Recognition of a Cryptomeria japonica peptide by a helical minibinder

A proline in a surface loop was the landmark of the site on the target, the antimicrobial peptide 1-like protein of Cryptomeria japonica. Two helices of a 65-residue minibinder met this proline, and the first also reached neighboring aromatic and polar residues. All structures and effects on binding described here were computed rather than measured.

Target sequence: MKKTNALKYIGVLLVWLLFLKPSVGSHFTVWSGPGCNTQAFRYSDCGCSNFSFQAGYEFVYEGQSAFVYSAPSCQGTADAQFDNSASGCTGIPWSSVFIQCS

Starting binder: QHQQHQQQLEQEEKQDNKQYFKTIQQLSKEQKAAKSKKERAAIKRQQEEEWRQYKERKEARKQQQ

Folding the sequences together gives this model.
Amino acid sequence: MKKTNALKYIGVLLVWLLFLKPSVGSHFTVWSGPGCNTQAFRYSDCGCSNFSFQAGYEFVYEGQSAFVYSAPSCQGTADAQFDNSASGCTGIPWSSVFIQCS
Amino acid sequence: QHQQHQQQLEQEEKQDNKQYFKTIQQLSKEQKAAKSKKERAAIKRQQEEEWRQYKERKEARKQQQ
Repeated sequence: MKKTNALKYIGVLLVWLLFLKPSVGSHFTVWSGPGCNTQAFRYSDCGCSNFSFQAGYEFVYEGQSAFVYSAPSCQGTADAQFDNSASGCTGIPWSSVFIQCS
Repeated sequence: QHQQHQQQLEQEEKQDNKQYFKTIQQLSKEQKAAKSKKERAAIKRQQEEEWRQYKERKEARKQQQ
């Protein structure tokens, strides 16, 4: 390749790096039955989500913390905060989760 | 008076939820540390019993609303 073509590839590479910028989100999964092997619903959006299920959970930490609440719509104070990955394959008492995107 | 009663039930449930999760977390730590299949199964049975008791307490509070 000619040297002028290398400059074109540097420009294309920079655009691809912008598309490949890690835009990972922590995500919170809940299950419809115990054992973490039934129907699941995954929440990865920033902000508050109401849980569809309560028979198990998995939080995967990818840079954002999560807060869980007894009340729906993240009302009141959080019952727990997740700053690392965690899981439990038994019932959970929470109705909503807030994923904090800074 | 009805509003005060409902607020008390909501606070009781919130306290119960925090304590229940703490109990489940402790049992999960014990299960990960357990070295035998029998110990892990016993801990799983205890977690299931804690969940059953939690559901009973929640239902009882709901009937007081």

Each mutant was made from the current lead, the best design up to that point.

1. K14M replaced a lysine on the binder's first helix that formed a salt bridge with target D79 and hydrogen bonds with the side chain and backbone of target T77. In silico, the change lowered affinity, and the starting design remained the lead. Methionine still lay against T77 but made none of the polar bonds, which probably explained the loss.

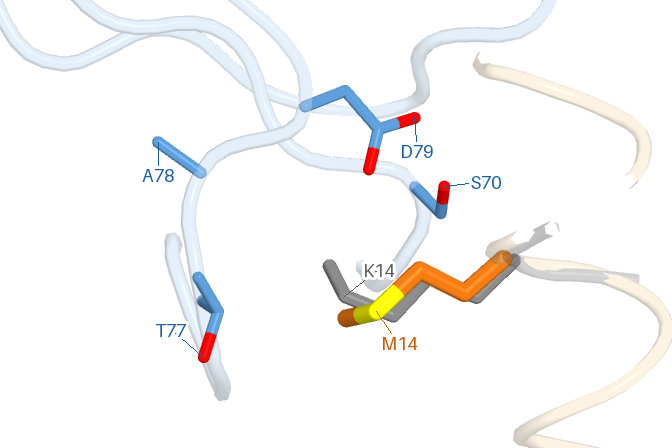
K14M near target T77 and D79, with the old side chain gray, the new one orange and target residues blue. The close-ups each come from a single predicted structure, whose polar contacts are dashed; the text follows the consensus of the predictions, so the two can differ.

2. Y20M changed a first-helix tyrosine that covered target G91 and P93 and hydrogen-bonded to the G91 backbone. Predicted binding was greatly weakened relative to the current lead, and the change was dropped. No reliable binding arrangement emerged, perhaps because methionine offered neither a flat ring for the proline nor a hydroxyl for the backbone.

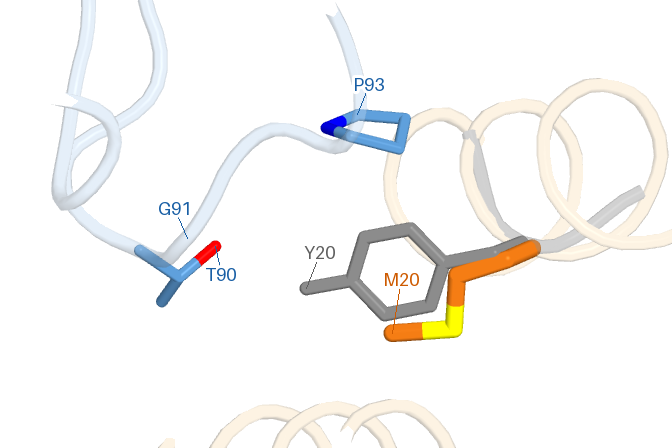
Y20M overlaid on the lead's pose, beside target G91 and P93.

3. N17Q lengthened a first-helix asparagine that hydrogen-bonded to target S70 and the backbone of target P93. With this change, expected affinity fell sharply, and the lead stood. The mutant could not be placed with confidence. Since glutamine has the same amide group, the extra methylene probably carried it beyond its partners.

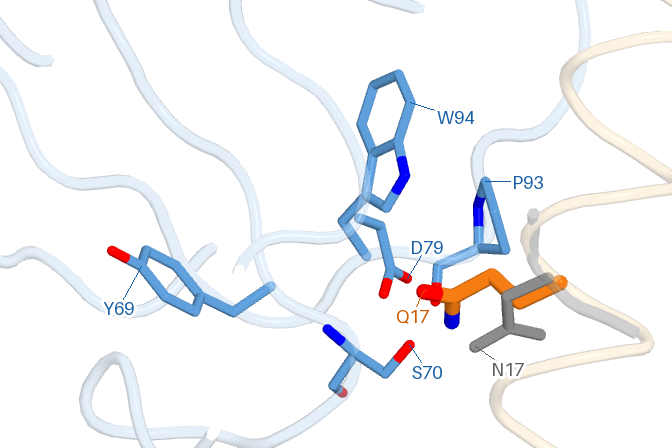
N17Q overlaid on the lead's pose, beside target S70, D79 and P93.

4. K14M+F21I altered both the lysine bonded to target T77 and D79 and a first-helix phenylalanine nestled among target Y57, A80, F82 and W94. This mutant was predicted to bind far less tightly than the current lead and was set aside. Its placement was uncertain. Lost polar bonds and reduced aromatic packing may both have contributed.

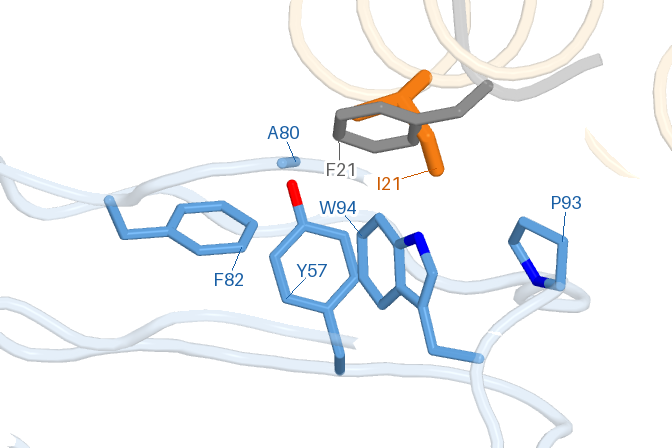
The F21I change near target Y57, A80, F82 and W94.

5. N17I+Y20L put aliphatic side chains where the binder had hydrogen-bonded to target S70, G91 and P93. Computed affinity came out far behind the current lead's, and neither change was kept. No dependable complex was modelled. Neither new side chain could form hydrogen bonds, a plausible cause, although their shares of the loss could not be separated.

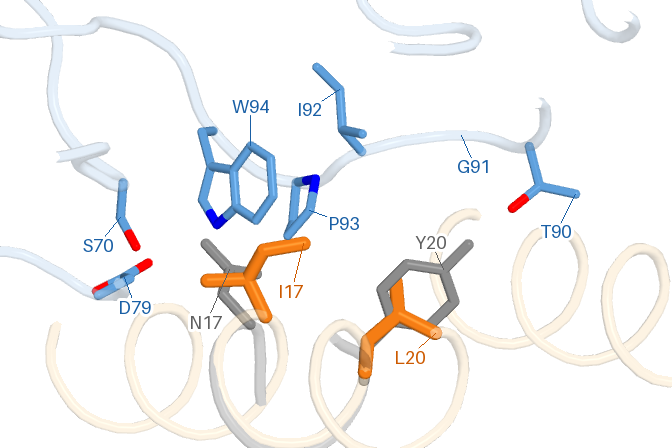
N17I+Y20L overlaid on the lead's pose, beside target S70, G91 and P93.

6. F21E substituted glutamate for the ring that touched target Y57, A80, F82 and W94. In silico, affinity dropped steeply, and the change was discarded. The binder found no convincing position, probably because a carboxylate is costly to strip of water against so nonpolar a patch.

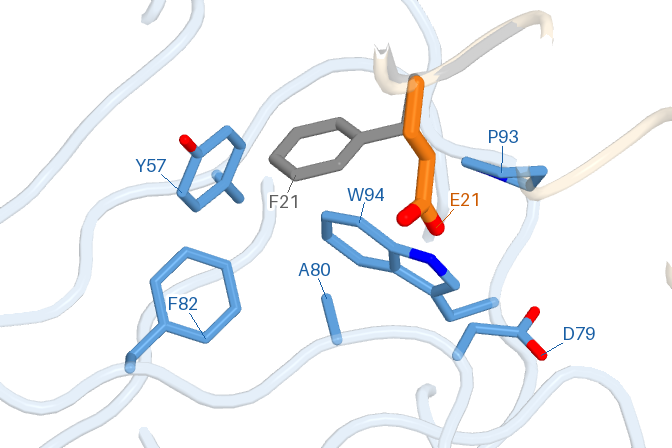
F21E overlaid on the lead's pose, beside target Y57, F82 and W94.

7. F21I, now alone, offered the same target patch a branched aliphatic side chain. Binding was computed to be much weaker than the current lead's, so phenylalanine stayed. The geometry was again unresolved. In this background, hydrophobicity apparently could not substitute for the ring's reach and shape.

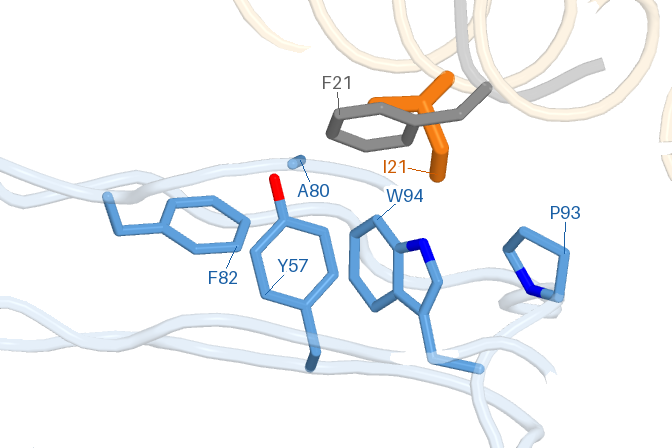
F21I near target Y57, A80, F82 and W94.

8. N17Q+Q47R changed the asparagine bonded to target S70 and P93, along with a second-helix glutamine resting on target T90. With both changes, predicted affinity fell far, and the starting design remained the lead. No contacts could be assigned reliably. N17Q had caused a large loss by itself, and arginine evidently did not rescue it.

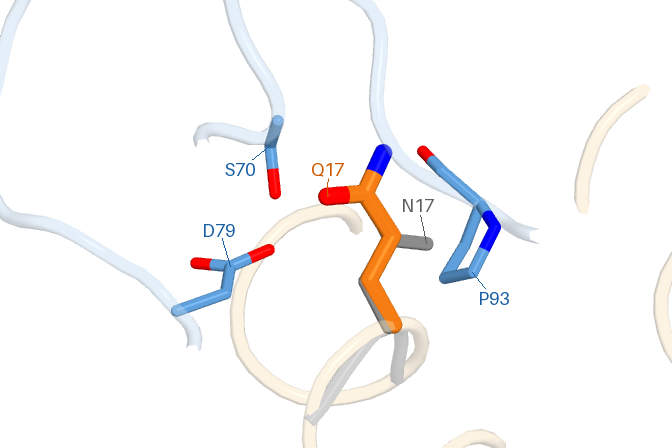
The N17Q change overlaid on the lead's pose, beside target S70, D79 and P93.

9. K14M+Y54M replaced the lysine bonded to target T77 and D79 and a second-helix tyrosine lying on target P93. This mutant was predicted to bind more tightly and became the current lead. Binder M14 touched T77, and M54 stayed on P93. Binder W51 traded target I92 for P34 and A55, binder K58 gained a hydrogen bond to the P93 backbone, and binder F21 lost target A80. Because K14M alone had been unfavorable, the gain pointed to Y54M, whose slimmer, flexible side chain may have let the second helix settle differently.

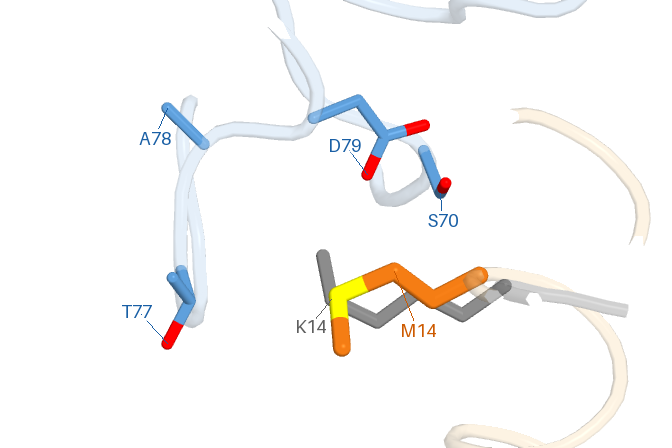
The K14M change near target S70, T77 and D79.

10. E13Y placed an aromatic ring at a first-helix position where glutamate only grazed target S70. Set against the current lead, modelled affinity came out far behind, and glutamate was retained. The mutant had no well-defined placement, and so faint an original contact did not explain the size of the loss.

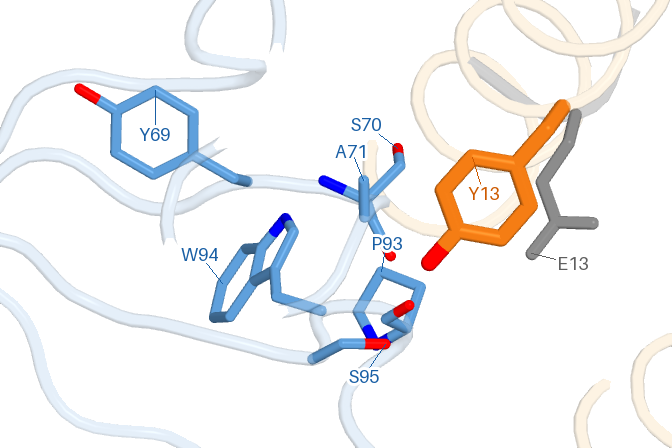
E13Y overlaid on the lead's pose, beside target S70, P93 and W94.

11. W51N+M54Y exchanged the second-helix tryptophan spanning target P34, A55 and G91 for asparagine and returned tyrosine to the position touching target P93. In silico, the pair greatly lowered affinity and was not carried forward. No trustworthy arrangement was found. Losing the broad indole surface and reversing Y54M could each have mattered.

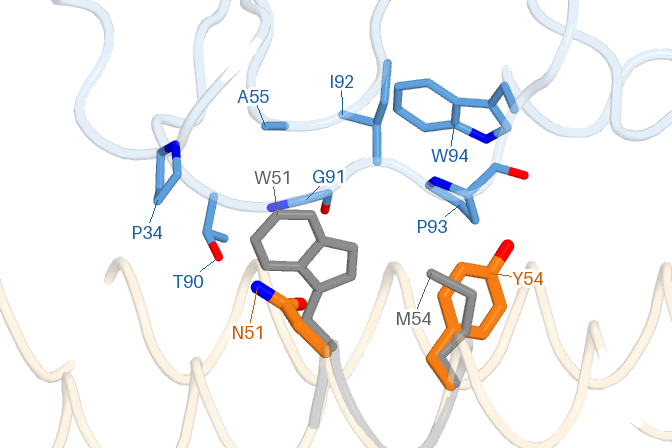
W51N+M54Y overlaid on the lead's pose, beside target P34, A55, G91 and P93.

12. E13L substituted leucine for the glutamate at the edge of target S70. Predicted binding weakened greatly, leaving the lead unchanged. This complex too was uncertain. That both an aromatic and an aliphatic replacement fared poorly suggested a role for glutamate's charge, though the contacts did not establish one.

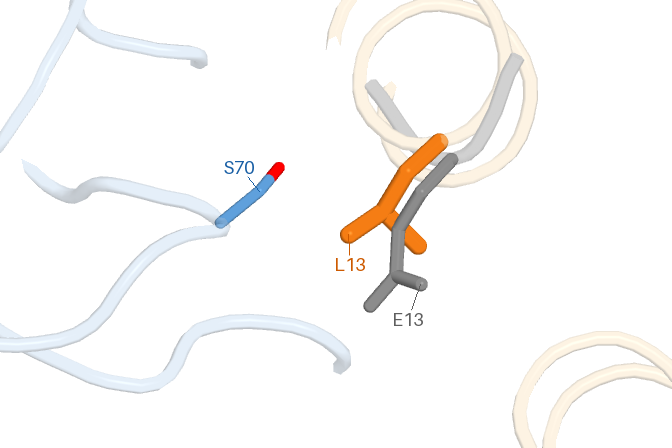
E13L beside target S70.

13. M14L exchanged the methionine resting on target T77 for a branched side chain. With leucine there, expected affinity rose, and the mutant became the current lead. L14 touched both T77 and target D79, while binder E13 now pressed against target S70 and hydrogen-bonded to it. Binder N17 lost its bond to the target P93 backbone, and binder K18 left D79. Leucine's more compact shape may have seated this end of the helix better.

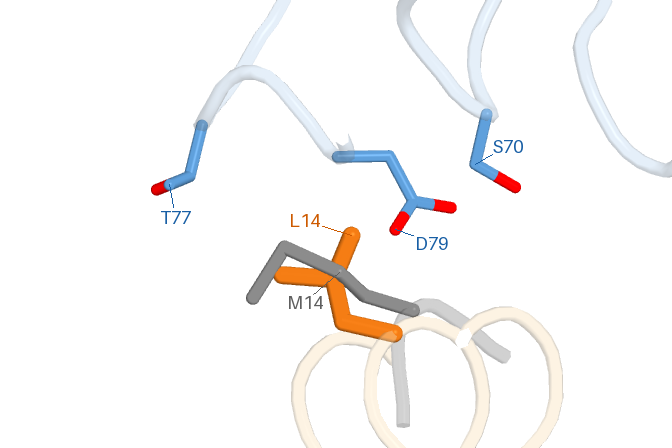
M14L near target S70, T77 and D79.

14. F21I was made in the new lead, where the phenylalanine touched target Y57 and W94. The mutant was predicted to bind more tightly and took over as the current lead. I21 gave up Y57, kept W94 and gained target P93. The same change had been very costly in the starting design, so the intervening changes at binder positions 14 and 54 had probably shifted the fit toward a shorter side chain.

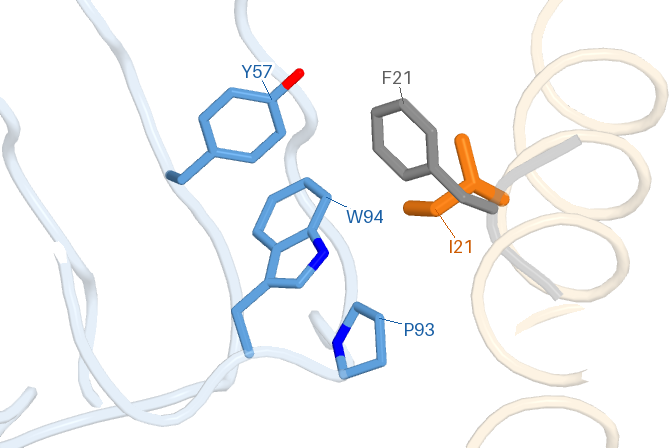
F21I near target Y57, P93 and W94.

15. I21F+M54Y restored two original aromatic residues, replacing the isoleucine on target P93 and W94 and the methionine on P93. Computed affinity came out far behind the current lead's, and both changes were dropped. F21 reached target Y57, A80, F82 and W94, and Y54 lay on P93. Binder W51 traded target A55 for I92, binder E10 lost a hydrogen bond to the target T77 backbone, and binder E13 eased away from target S70. Together, the larger rings may have bought local packing at the expense of the wider fit.

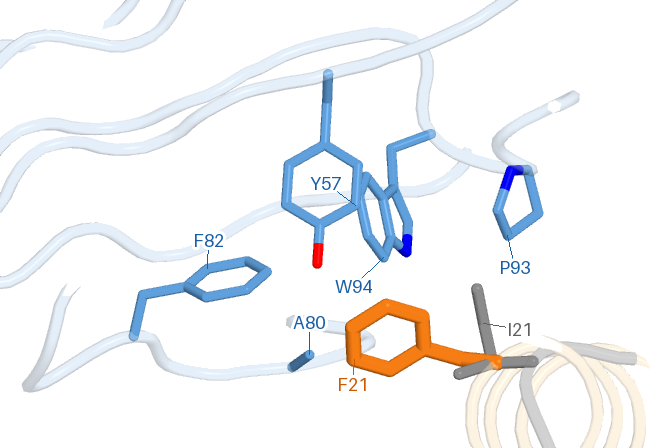
The I21F change near target Y57, A80, F82 and W94.

16. N17Q+Q47S lengthened the asparagine, which now hydrogen-bonded to target S70 and D79 and touched P93, and shortened a glutamine that merely brushed target T90. With this pair, predicted affinity fell steeply, and the lead held. The binding geometry could not be settled. N17Q was the likelier cause, given its earlier result, although Q47S was not tested alone.

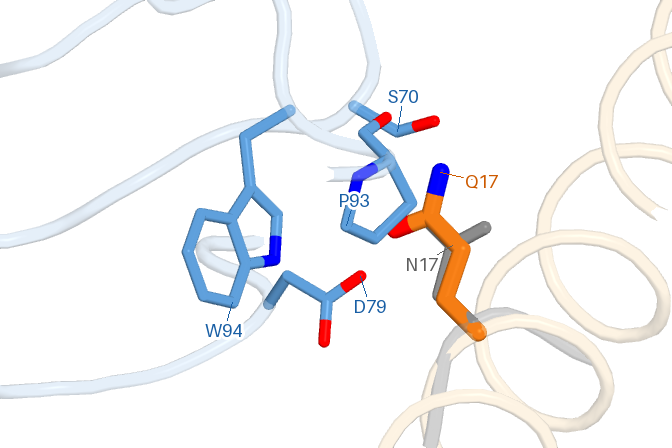
The N17Q change overlaid on the lead's pose, beside target S70, D79 and P93.

The best design was mutant 14, which differed from the start by K14L+F21I+Y54M. Its interface was modelled with confidence, and its predicted binding was far better than the starting design's.

Final binder: QHQQHQQQLEQEELQDNKQYIKTIQQLSKEQKAAKSKKERAAIKRQQEEEWRQMKERKEARKQQQ

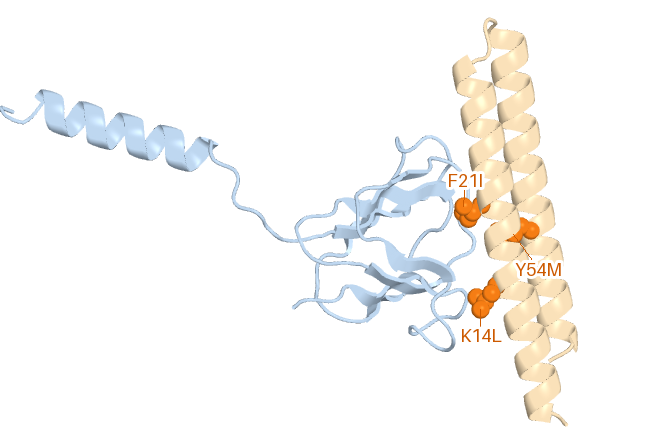
The final complex, with the target pale blue, the binder pale orange and side chains that differ from the start as orange spheres.

The predictions favored a binder that surrounded target P93 with nonpolar surface and hydrogen-bonded to the groups nearby. On the first helix, this meant a short amide, N17, for target S70 and D79, and a hydroxyl-bearing ring, Y20, for target G91 and P93. Binder E13 supplied a carboxylate for S70, and L14 a compact hydrophobic side chain for target T77. On the second helix, flexible M54 lay on P93, broad W51 covered target P34, A55 and G91, and K58 bonded to the P93 backbone, although W51 was never changed alone and K58 never at all.

The predictions disfavored lengthening binder position 17, removing the tyrosine at 20, putting tyrosine or leucine at 13, and placing a negative charge at 21. Position 21 called for a hydrophobic side chain against target W94, sized to suit the rest of the interface: phenylalanine in the starting design, but isoleucine once L14 and M54 were in place.